Antibody variants against an actinomycete molybdopterin synthase sulfur carrier subunit

The starting design was an antibody Fv that sat against a largely helical face of the molybdopterin synthase sulfur carrier subunit from Actinomycetes, with VH covering most of the site and VL reaching toward the target's C-terminal tail. All structures and binding effects described here were predicted by computation, and none was measured in a laboratory.

Target sequence: MTRVSDKVTIQVRYFAGARAAAGIQEENIALPAGATVADAARAVSERHGEKLSGVLTACSFLLDGIAVRSPATRLSDGTQLDVLPPFAGG

Starting design: VH: EVQLVQSGAEVKKPGASVKVSCKASGYNFAMSHIHWVRQAPGQGLEWIGGINVFIGLAFYRRKFQGRVTMTADTSTSTVYMELSSLRSEDTAVYYCARLAEGQMYFDYWGQGTLVTVSS VL: DVQVTQSPSSLSASVGDRVTITCRSSESLLNEEGYNYLSWYLHKPGKAPQLLIYEASNRASGVPDRFSGSGSGTDFTLTISSLQPEDFATYYCQQFRGYPTTFGQGTKVEIK

Co-folded model of the target and the binder:
């Protein structure tokens, strides 16, 4: 059950190939309170279609600049989610 | 040591479905990205799709869209690929492969699962 | 879709020969950081494919140094400097700059 005051808004920033696939550098998205990093990833996948969905299968994420190590990490209102496709290195 | 161990060979009739498993060990499965590649007799390698286990998001090659589903079970460190509405041209060896961490190439592969579709 | 095309489709060579396989991409595989999204795999009948070369030129762990990769952008080469009996296999290049990832049609290397 979602209450009127039970939403979070986050800033999503797209890097490199994810930016090209999304067609924008950054955006705000609103999600139900309790939403996780995984929920945000699925939301942007649905929003931006096939190109971003493919890239996301190889992405990792930062939440306020810190590597996300659990997809169940909850989002706080006003937080920043960075979408990072792999960098070839090595 | 990283290993990907797939389920055994399958024989199916046209119109059936097959579900192939790929059990991973020797690394942090929850952070992994697993892809599926097949090789039909006399043919080269063909990518089917992949799953980001971390977020549970799968993406499929367009020709398989609507017939393939990829899922993961982190409690058993296993990914599954289910292919439905099988045709004779789906006869192939199916491989799972791990995307190297932070990279765009497959560093470890499963042993392969032969799926034969015949009347 | 990005196409990659190998040449030759097959070859026959003797132990000790130098073997060269080419892979040509319909689009540049070079990213803004100077990395090439091109890899090479060895595939023997009844076995899993094996990574040989990643990022066009880096040998994977455990791969003998007779295998080397070169090239950038659209043109890439796998070289086997001195062919060994165990090198009988089909070799594939793969691009993964974009989706779908695609493989070359393969090069079958037969040992005389």
């Amino acid at each position: 059950m979602t209450r009127v005051s039970d939403k979070v808004t986050i800033q999503v920033r797209y890097f490199a190939g994810a930016r090209a696939a999304a067609g924008i550098q950054e955006e705000n998205i609103a999600l139900p309170a309790g939403a996780t990093v995984a929920d945000a990833a699925r939301a942007v996948s649905e929003r931006h279609g096939e190109k971003l969905s493919g890239v996301l299968t190889a992405c990792s994420f930062l939440l306020d600049g810190i590597a996300v190590r659990s997809p169940a990490t909850r989002l706080s209102d006003g937080t920043q989610l960075d979408v990072l496709p792999p960098f070839a290195g090595g | 040591e990283v290993q990907l161990v797939q389920s055994g060979a399958e024989v199916k009739k046209p119109g059936a479905s097959v579900k192939v498993s790929c059990k991973a060990s020797g690394y942090n499965f929850a952070m992994s990205h697993i892809h599926w590649v097949r090789q039909a007799p006399g043919q080269g390698l063909e990518w089917i799709g992949g799953i980001n286990v971390f977020i549970g998001l799968a993406f499929y090659r367009r020709k398989f869209q609507g017939r393939v589903t990829m899922t993961a079970d982190t409690s058993t460190s296993t990914v599954y690929m289910e292919l439905s509405s099988l045709r004779s041209e789906d006869t192939a060896v199916y491989y799972c492969a791990r995307l190297a961490e932070g990279q765009m190439y497959f560093d470890y592969w499963g042993q392969g699962t032969l799926v034969t579709v015949s009347s | 879709d990005v196409q990659v095309t190998q040449s030759p489709s097959s070859l026959s060579a003797s132990v000790g020969d130098r073997v060269t396989i080419t892979c040509r991409s319909s689009e540049s595989l070079l990213n803004e950081e100077g990395y090439n999204y091109l890899s090479w795999y060895l595939h023997k009948p009844g076995k899993a494919p094996q990574l040989l070369i990643y990022e066009a030129s880096n040998r994977a762990s455990g791969v003998p140094d007779r295998f080397s990769g070169s090239g950038s952008g659209t043109d890439f080469t796998l070289t086997i400097s001195s062919l060994q009996p165990e090198d009988f296999a089909t070799y594939y290049c793969q691009q993964f700059r974009g989706y779908p990832t695609t493989f070359g049609q393969g090069t079958k290397v037969e040992i005389k």

Residues are numbered sequentially along each chain. Antibody residues carry the label VH or VL, and unlabelled residues belong to the target.

CDR-H2 formed the centre of the interface. VH Asn52 hydrogen-bonded to the backbone of Leu56 and Cys59, VH Phe54 lay against Phe61 and the loop from Val68 to Pro71, and VH Ile55 met Ala38, Ala41 and Phe61. Around them, VH His33 rested on Thr57 and Ala58, and the framework residue VH Arg62 formed a salt bridge with Glu50. VL Tyr99 hydrogen-bonded to Thr57 and the Gly54 backbone, while VL Tyr35 touched the tail at Ala88 and Gly89. Each round mutated the best design up to that point, called the parent.

Round 1 combined VH N52L with VH F59H, and the variant was expected to be a stronger binder. The leucine exchanged the asparagine's backbone hydrogen bonds for nonpolar contact with Leu56 and Phe61. The histidine lay against Gly54 and Thr57, where the phenylalanine had covered Glu50, Ser53 and Gly54. CDR-H1 also gained contacts with Val68, Arg69 and Pro71. A smaller, more polar ring may have suited this rather polar helix surface, but the round did not separate the mutations. Both were carried forward.

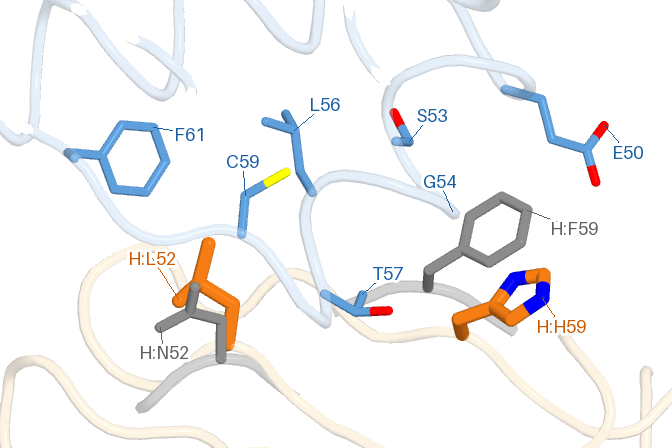
VH N52L and VH F59H near target Gly54, Leu56, Thr57 and Phe61, with old side chains in gray, new ones in orange and target residues in blue. Throughout, dashed lines are the polar contacts of just the one model drawn; the text goes by what most predictions agree on, which may be fewer bonds.

In round 2, VH M104L left the expected binding about the same. The methionine in CDR-H3 had reached both Ala58 and Pro86, whereas the shorter, branched leucine reached only Pro86. Contact with Ala58 from this position therefore seemed dispensable. The parent was retained.

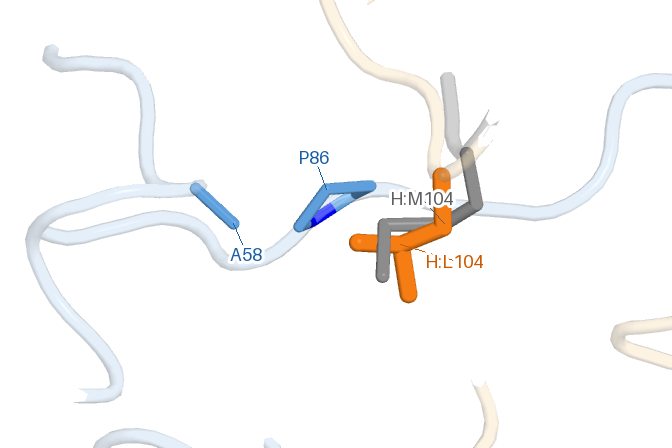
VH M104L beside target Ala58 and Pro86.

Round 3 paired VH A30V with VH G50L and gave what was expected to be a much weaker binder. In the parent, VH Ala30 rested on Pro71 and VH Gly50 only grazed Thr57. The variant could not be placed reliably on the target, so no new contacts could be read. A leucine may not have fitted where glycine had no side chain, although the valine could also have been responsible.

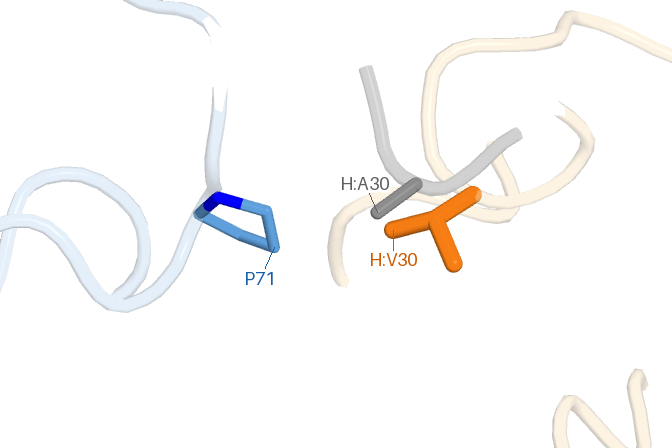
VH A30V beside target Pro71.

With VH H33Q and VH L57M, the design in round 4 was expected to bind far more weakly. VH His33 had hydrogen-bonded to the backbone of Thr57 and Cys59 while lying against Thr57 and Ala58, and VH Leu57 had touched Ser53, Leu56 and Thr57. No dependable model of the complex emerged. Replacing a ring and a branched side chain with flexible ones may have loosened the fit, but neither mutation was tested alone.

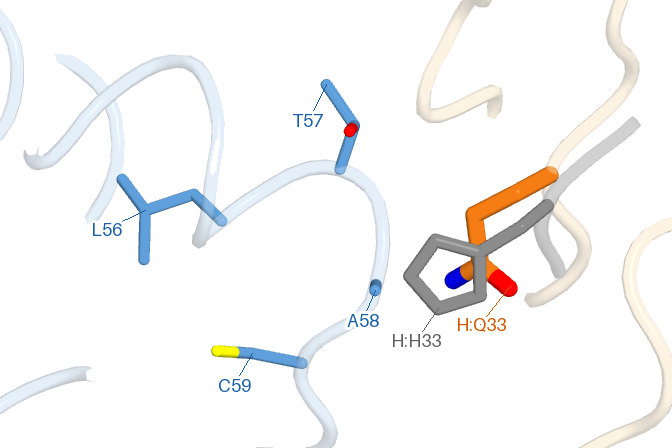
VH H33Q with target Leu56, Thr57, Ala58 and Cys59.

Round 5 introduced VL Y37L in CDR-L1, and a stronger binder was expected. The tyrosine had merely brushed Pro86 and Ala88, but the leucine settled against Phe87. VL Tyr35 moved from Ala88 to Phe87, VH Gln103 also met that ring, and VH Glu101 gained a salt bridge with Arg69. Removing the bulky tyrosine plausibly let the tail present its phenylalanine to the antibody. This variant became the parent.

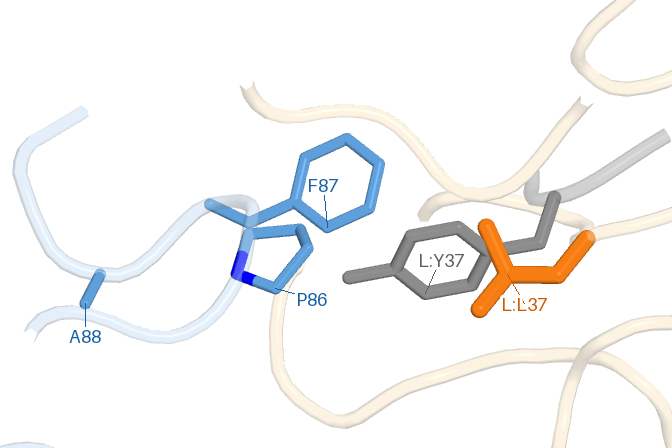
VL Y37L near target Pro86, Phe87 and Ala88.

Round 6 shortened the same side chain with VL L37V, which made little difference to the expected binding. Valine kept no steady contact with the target, and VH Gln103 also lost its packing against Phe87. The gain in round 5 thus probably owed more to the removal of tyrosine than to the leucine's own contact. Leucine stayed in the parent.

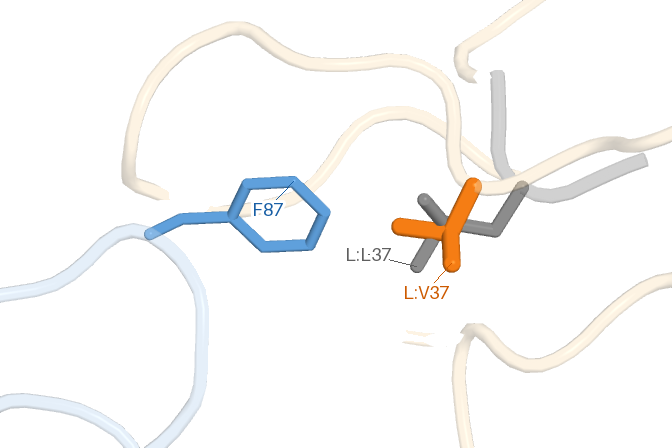
VL L37V beside target Phe87.

The reversion VH L52N in round 7 was expected to bind about as well as the parent, and it was not adopted. Asparagine gave up the leucine's packing against Leu56 and Phe61 and recovered its hydrogen bonds to the Leu56 and Cys59 backbone. VH Phe54 regained Val68, Arg69 and Ser70 as CDR-H1 lost contacts with that loop. The two arrangements appeared roughly equivalent, which suggested indirectly that VH F59H had supplied the gain in round 1.

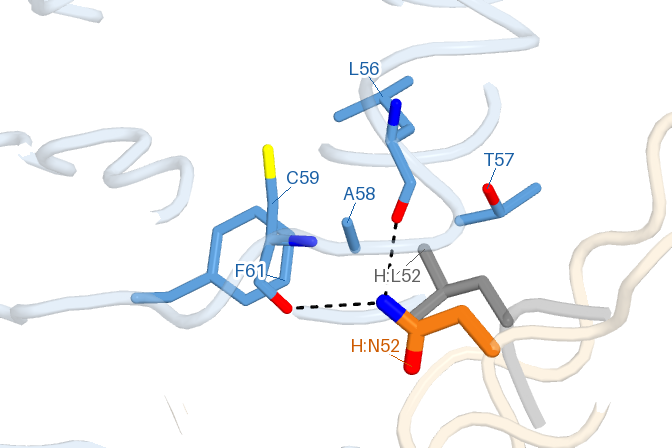
VH L52N among target Leu56, Thr57, Cys59 and Phe61.

Round 8 made VH L52N together with VH I55V, and this pair was expected to yield a stronger binder. The asparagine and VH Phe54 made the same contacts as in round 7. The valine kept Ala38 and Ala41 and touched Phe61 in place of Arg42. Because the reversion alone had been neutral, the gain pointed to the valine, at least alongside asparagine. Being one carbon smaller, it may have fitted more easily between the helix alanines and the aromatic ring. Both mutations entered the parent.

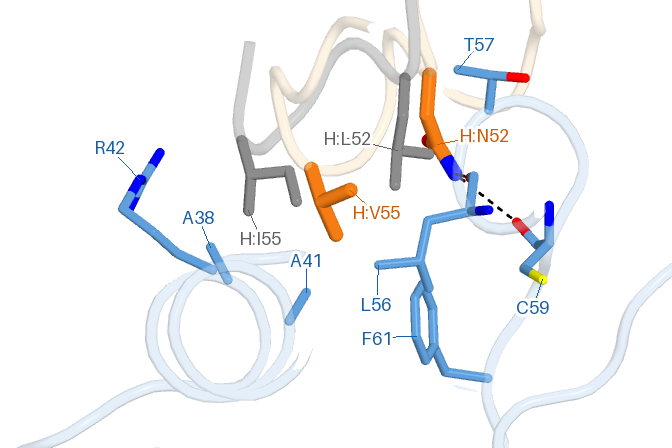
VH I55V and VH L52N with target Ala38, Ala41, Leu56, Cys59 and Phe61.

In round 9, VH Q103G produced a design expected to be a stronger binder. Glutamine and glycine alike made only glancing contact with Pro86 and Phe87, and VH Asn52 lost its packing against Thr57, so the contacts did not explain the result. Glycine may have allowed CDR-H3 a more favourable backbone conformation. The mutation was carried forward.

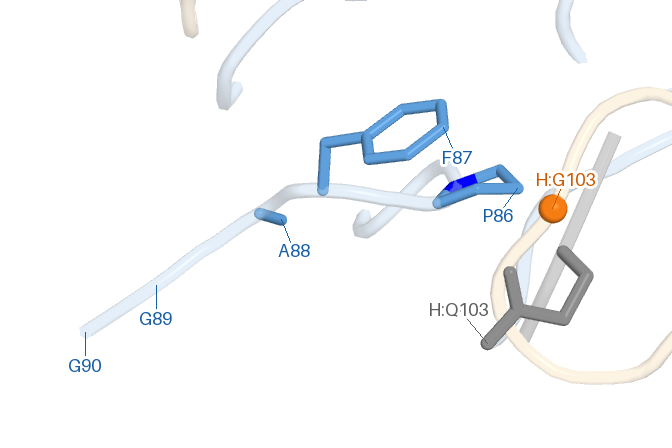
VH Q103G beside the target tail from Pro86 to Gly90.

Round 10 tested VH L57Y with VL Y35L, and the expectation was a much weaker binder. VH Leu57 had rested on Ala41 and Arg42. The tyrosine kept these, extended to Leu56 and Thr57, and hydrogen-bonded to Ser45 and the Ser53 backbone, while the new VL leucine still touched Phe87. However, VH Phe54 lost Phe61 and VH His33 lost its packing against Thr57. The larger ring may have won its contacts by displacing its neighbours, though the VL mutation could have contributed.

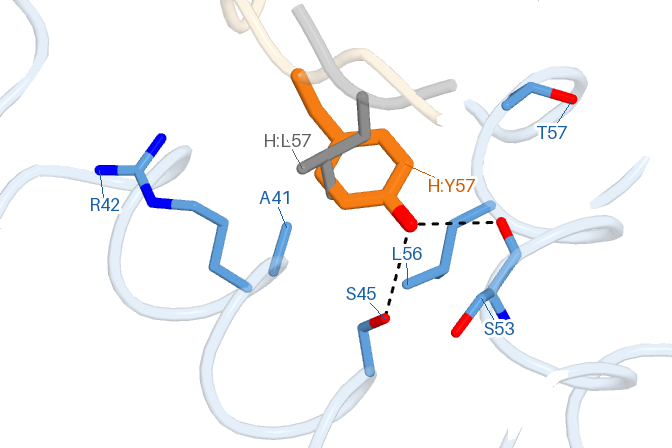
VH L57Y among target Ala41, Arg42, Ser45, Ser53, Leu56 and Thr57.

VH F54N and VH A58W, made in round 11, were expected to weaken binding. The phenylalanine had spanned Phe61 and the loop from Val68 to Pro71, whereas asparagine held only Val68, through packing and a hydrogen bond to its backbone. The tryptophan, like the alanine before it, scarcely reached the target. Loss of the broad aromatic contact was the likelier cause, although it was not isolated.

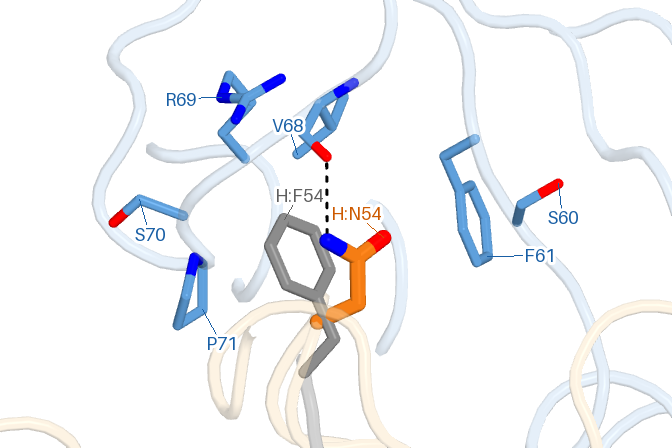
VH F54N with target Phe61 and the loop from Val68 to Pro71.

Round 12 brought together VH G50D and VL Y35H, and the result was expected to be a far weaker binder. The glycine had lain at the edge of Thr57 and the tyrosine against Phe87, but the variant's position on the target was too uncertain to interpret. Both substitutions of VH Gly50 had now accompanied this behaviour, which hinted at little room for a side chain there, although each came with a second mutation.

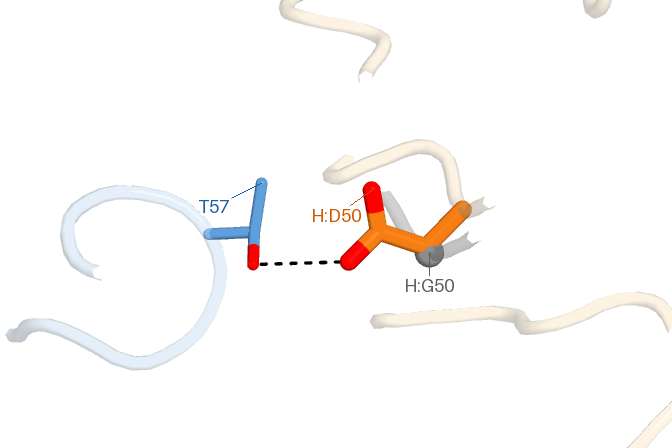
VH G50D beside target Thr57.

In round 13, VH V55Y and VL Y99M sharply lowered the expected binding strength. The new VH tyrosine kept the valine's partners and added Val37 and Pro71, but VH Phe54 lost Phe61. In VL, methionine retained packing against Gly54 while giving up Val55 and the hydrogen bonds to Thr57 and the Gly54 backbone. Crowding near Phe61, loss of the VL tyrosine's hydroxyl, or both could have accounted for the decline.

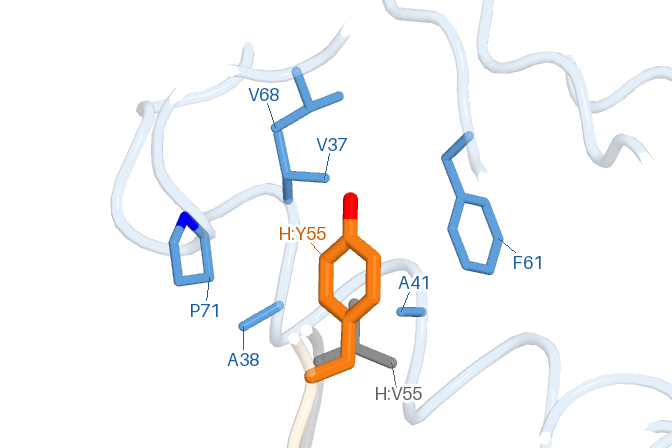
VH V55Y among target Val37, Ala38, Ala41, Phe61 and Pro71.

The variant in round 14, carrying VH H35Y and VH G102Q, was expected to be neither a stronger nor a weaker binder. The histidine had hardly reached Thr57, whereas the tyrosine packed against it and formed a hydrogen bond. The glutamine, like the glycine, only skimmed the tail. Meanwhile VL Tyr99 lost its own bond to Thr57, and VL Tyr35 and VL Leu37 lost Phe87. Gains and losses may have cancelled, and the parent was kept.

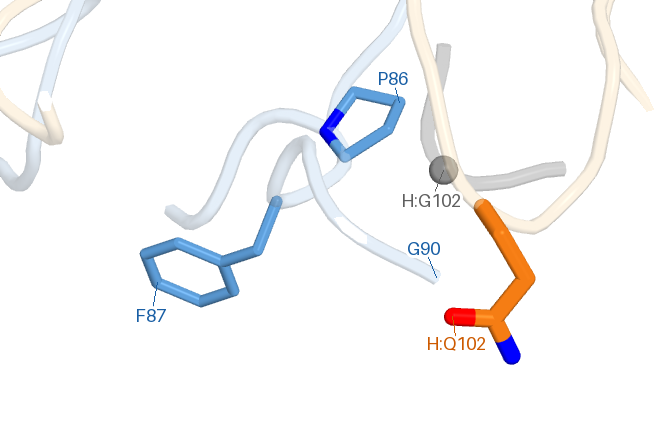
VH G102Q near target Pro86, Phe87 and Gly90.

Round 15 combined VH N52V with VL Y35K, and a much weaker binder was expected. Valine touched Thr57 but could not reproduce the asparagine's hydrogen bonds, nor did it make the contacts with Leu56 and Phe61 that leucine had offered in their place. VH Val55 also lost Phe61. The lysine still lay against Phe87, though it brought a charge next to that nonpolar ring. Either mutation might have been costly.

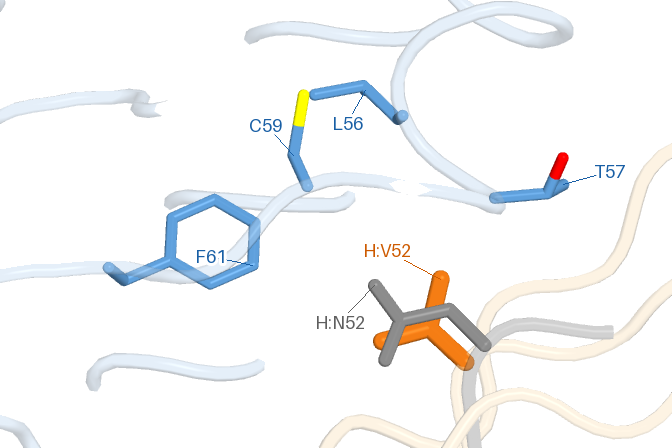
VH N52V with target Leu56, Thr57, Cys59 and Phe61.

VH N52W, made alone in round 16, was expected to give a far weaker binder. Tryptophan replaced the backbone hydrogen bonds with packing against Ala41, Leu56 and Phe61. At the same time VH Val55 lost Phe61, VH Leu57 lost Ala41 and VH Phe54 lost Arg69. Since leucine had been tolerated without those hydrogen bonds, excess bulk was the more plausible explanation, with the indole taking surface from the rest of CDR-H2.

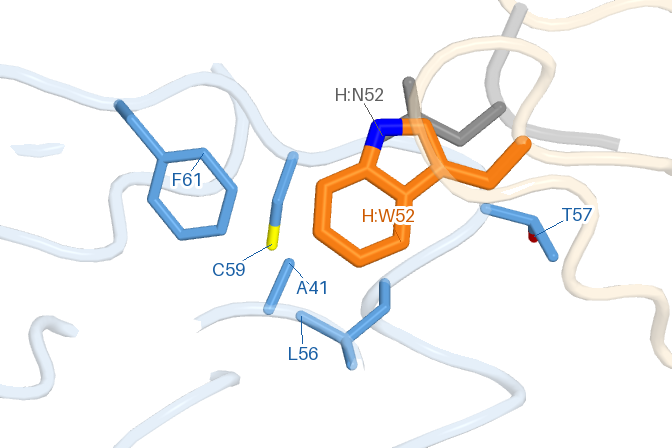
VH N52W among target Ala41, Leu56, Cys59 and Phe61.

Round 17 introduced VL N31I and VL Y35I, with essentially no change in expected binding. VL Ile31 lay against Phe87, which the asparagine had only grazed, and VL Ile35 preserved the tyrosine's contact with the same ring. An aromatic residue at VL position 35 therefore seemed unnecessary, at least in this pairing. Neither mutation was kept.

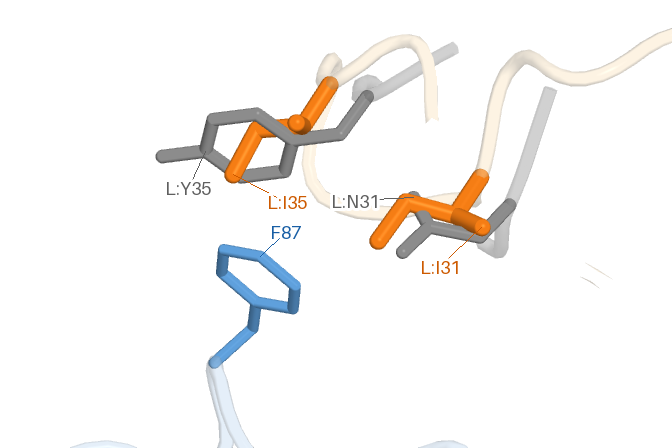
VL Y35I and VL N31I beside target Phe87.

The best design overall was the one from round 9. It differed from the start by VH I55V, VH F59H, VH Q103G and VL Y37L, with VH position 52 back at asparagine. Its interface was modelled with confidence, and it was expected to be a much stronger binder than the starting design.

Its sequence: VH: EVQLVQSGAEVKKPGASVKVSCKASGYNFAMSHIHWVRQAPGQGLEWIGGINVFVGLAHYRRKFQGRVTMTADTSTSTVYMELSSLRSEDTAVYYCARLAEGGMYFDYWGQGTLVTVSS VL: DVQVTQSPSSLSASVGDRVTITCRSSESLLNEEGYNLLSWYLHKPGKAPQLLIYEASNRASGVPDRFSGSGSGTDFTLTISSLQPEDFATYYCQQFRGYPTTFGQGTKVEIK

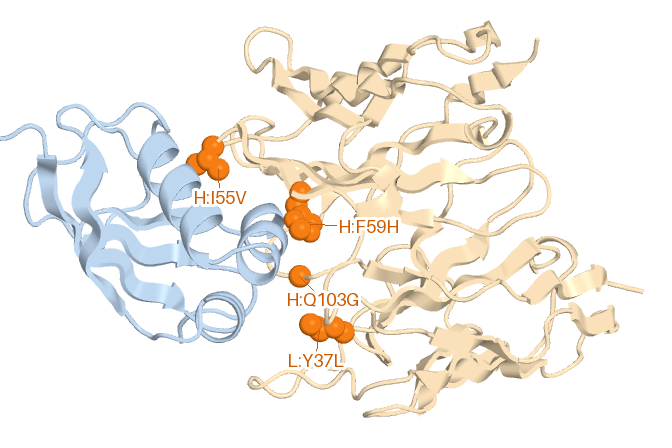
The whole final complex, with the target in pale blue, the antibody in pale orange and side chains that differ from the start as orange spheres.

Taken together, the predictions favoured a closely fitted CDR-H2 around target Phe61. This meant an aromatic ring at VH position 54, a small branched side chain at VH position 55 facing Ala38 and Ala41, and leucine at VH position 57. VH position 52 accepted either asparagine, bonded to the backbone of Leu56 and Cys59, or leucine, packed against Leu56 and Phe61. Along the more polar stretch from Glu50 to Cys59, the favoured design used side chains able to form hydrogen bonds or a salt bridge: VH His33, VH His59, VH Arg62 and VL Tyr99. Near Phe87 in the tail, the predictions preferred a modest aliphatic residue at VL position 37 and glycine at VH position 103.

The predictions weighed most clearly against tryptophan at VH position 52. On the less certain evidence of paired mutations, they also disfavoured valine there, tyrosine at VH positions 55 and 57, a side chain at VH position 50, and replacement of VH His33, VH Phe54 or VL Tyr99. Large residues in CDR-H2 often touched more of the target while their neighbours lost contacts, and the predictions favoured side chains small enough to leave those neighbours in place.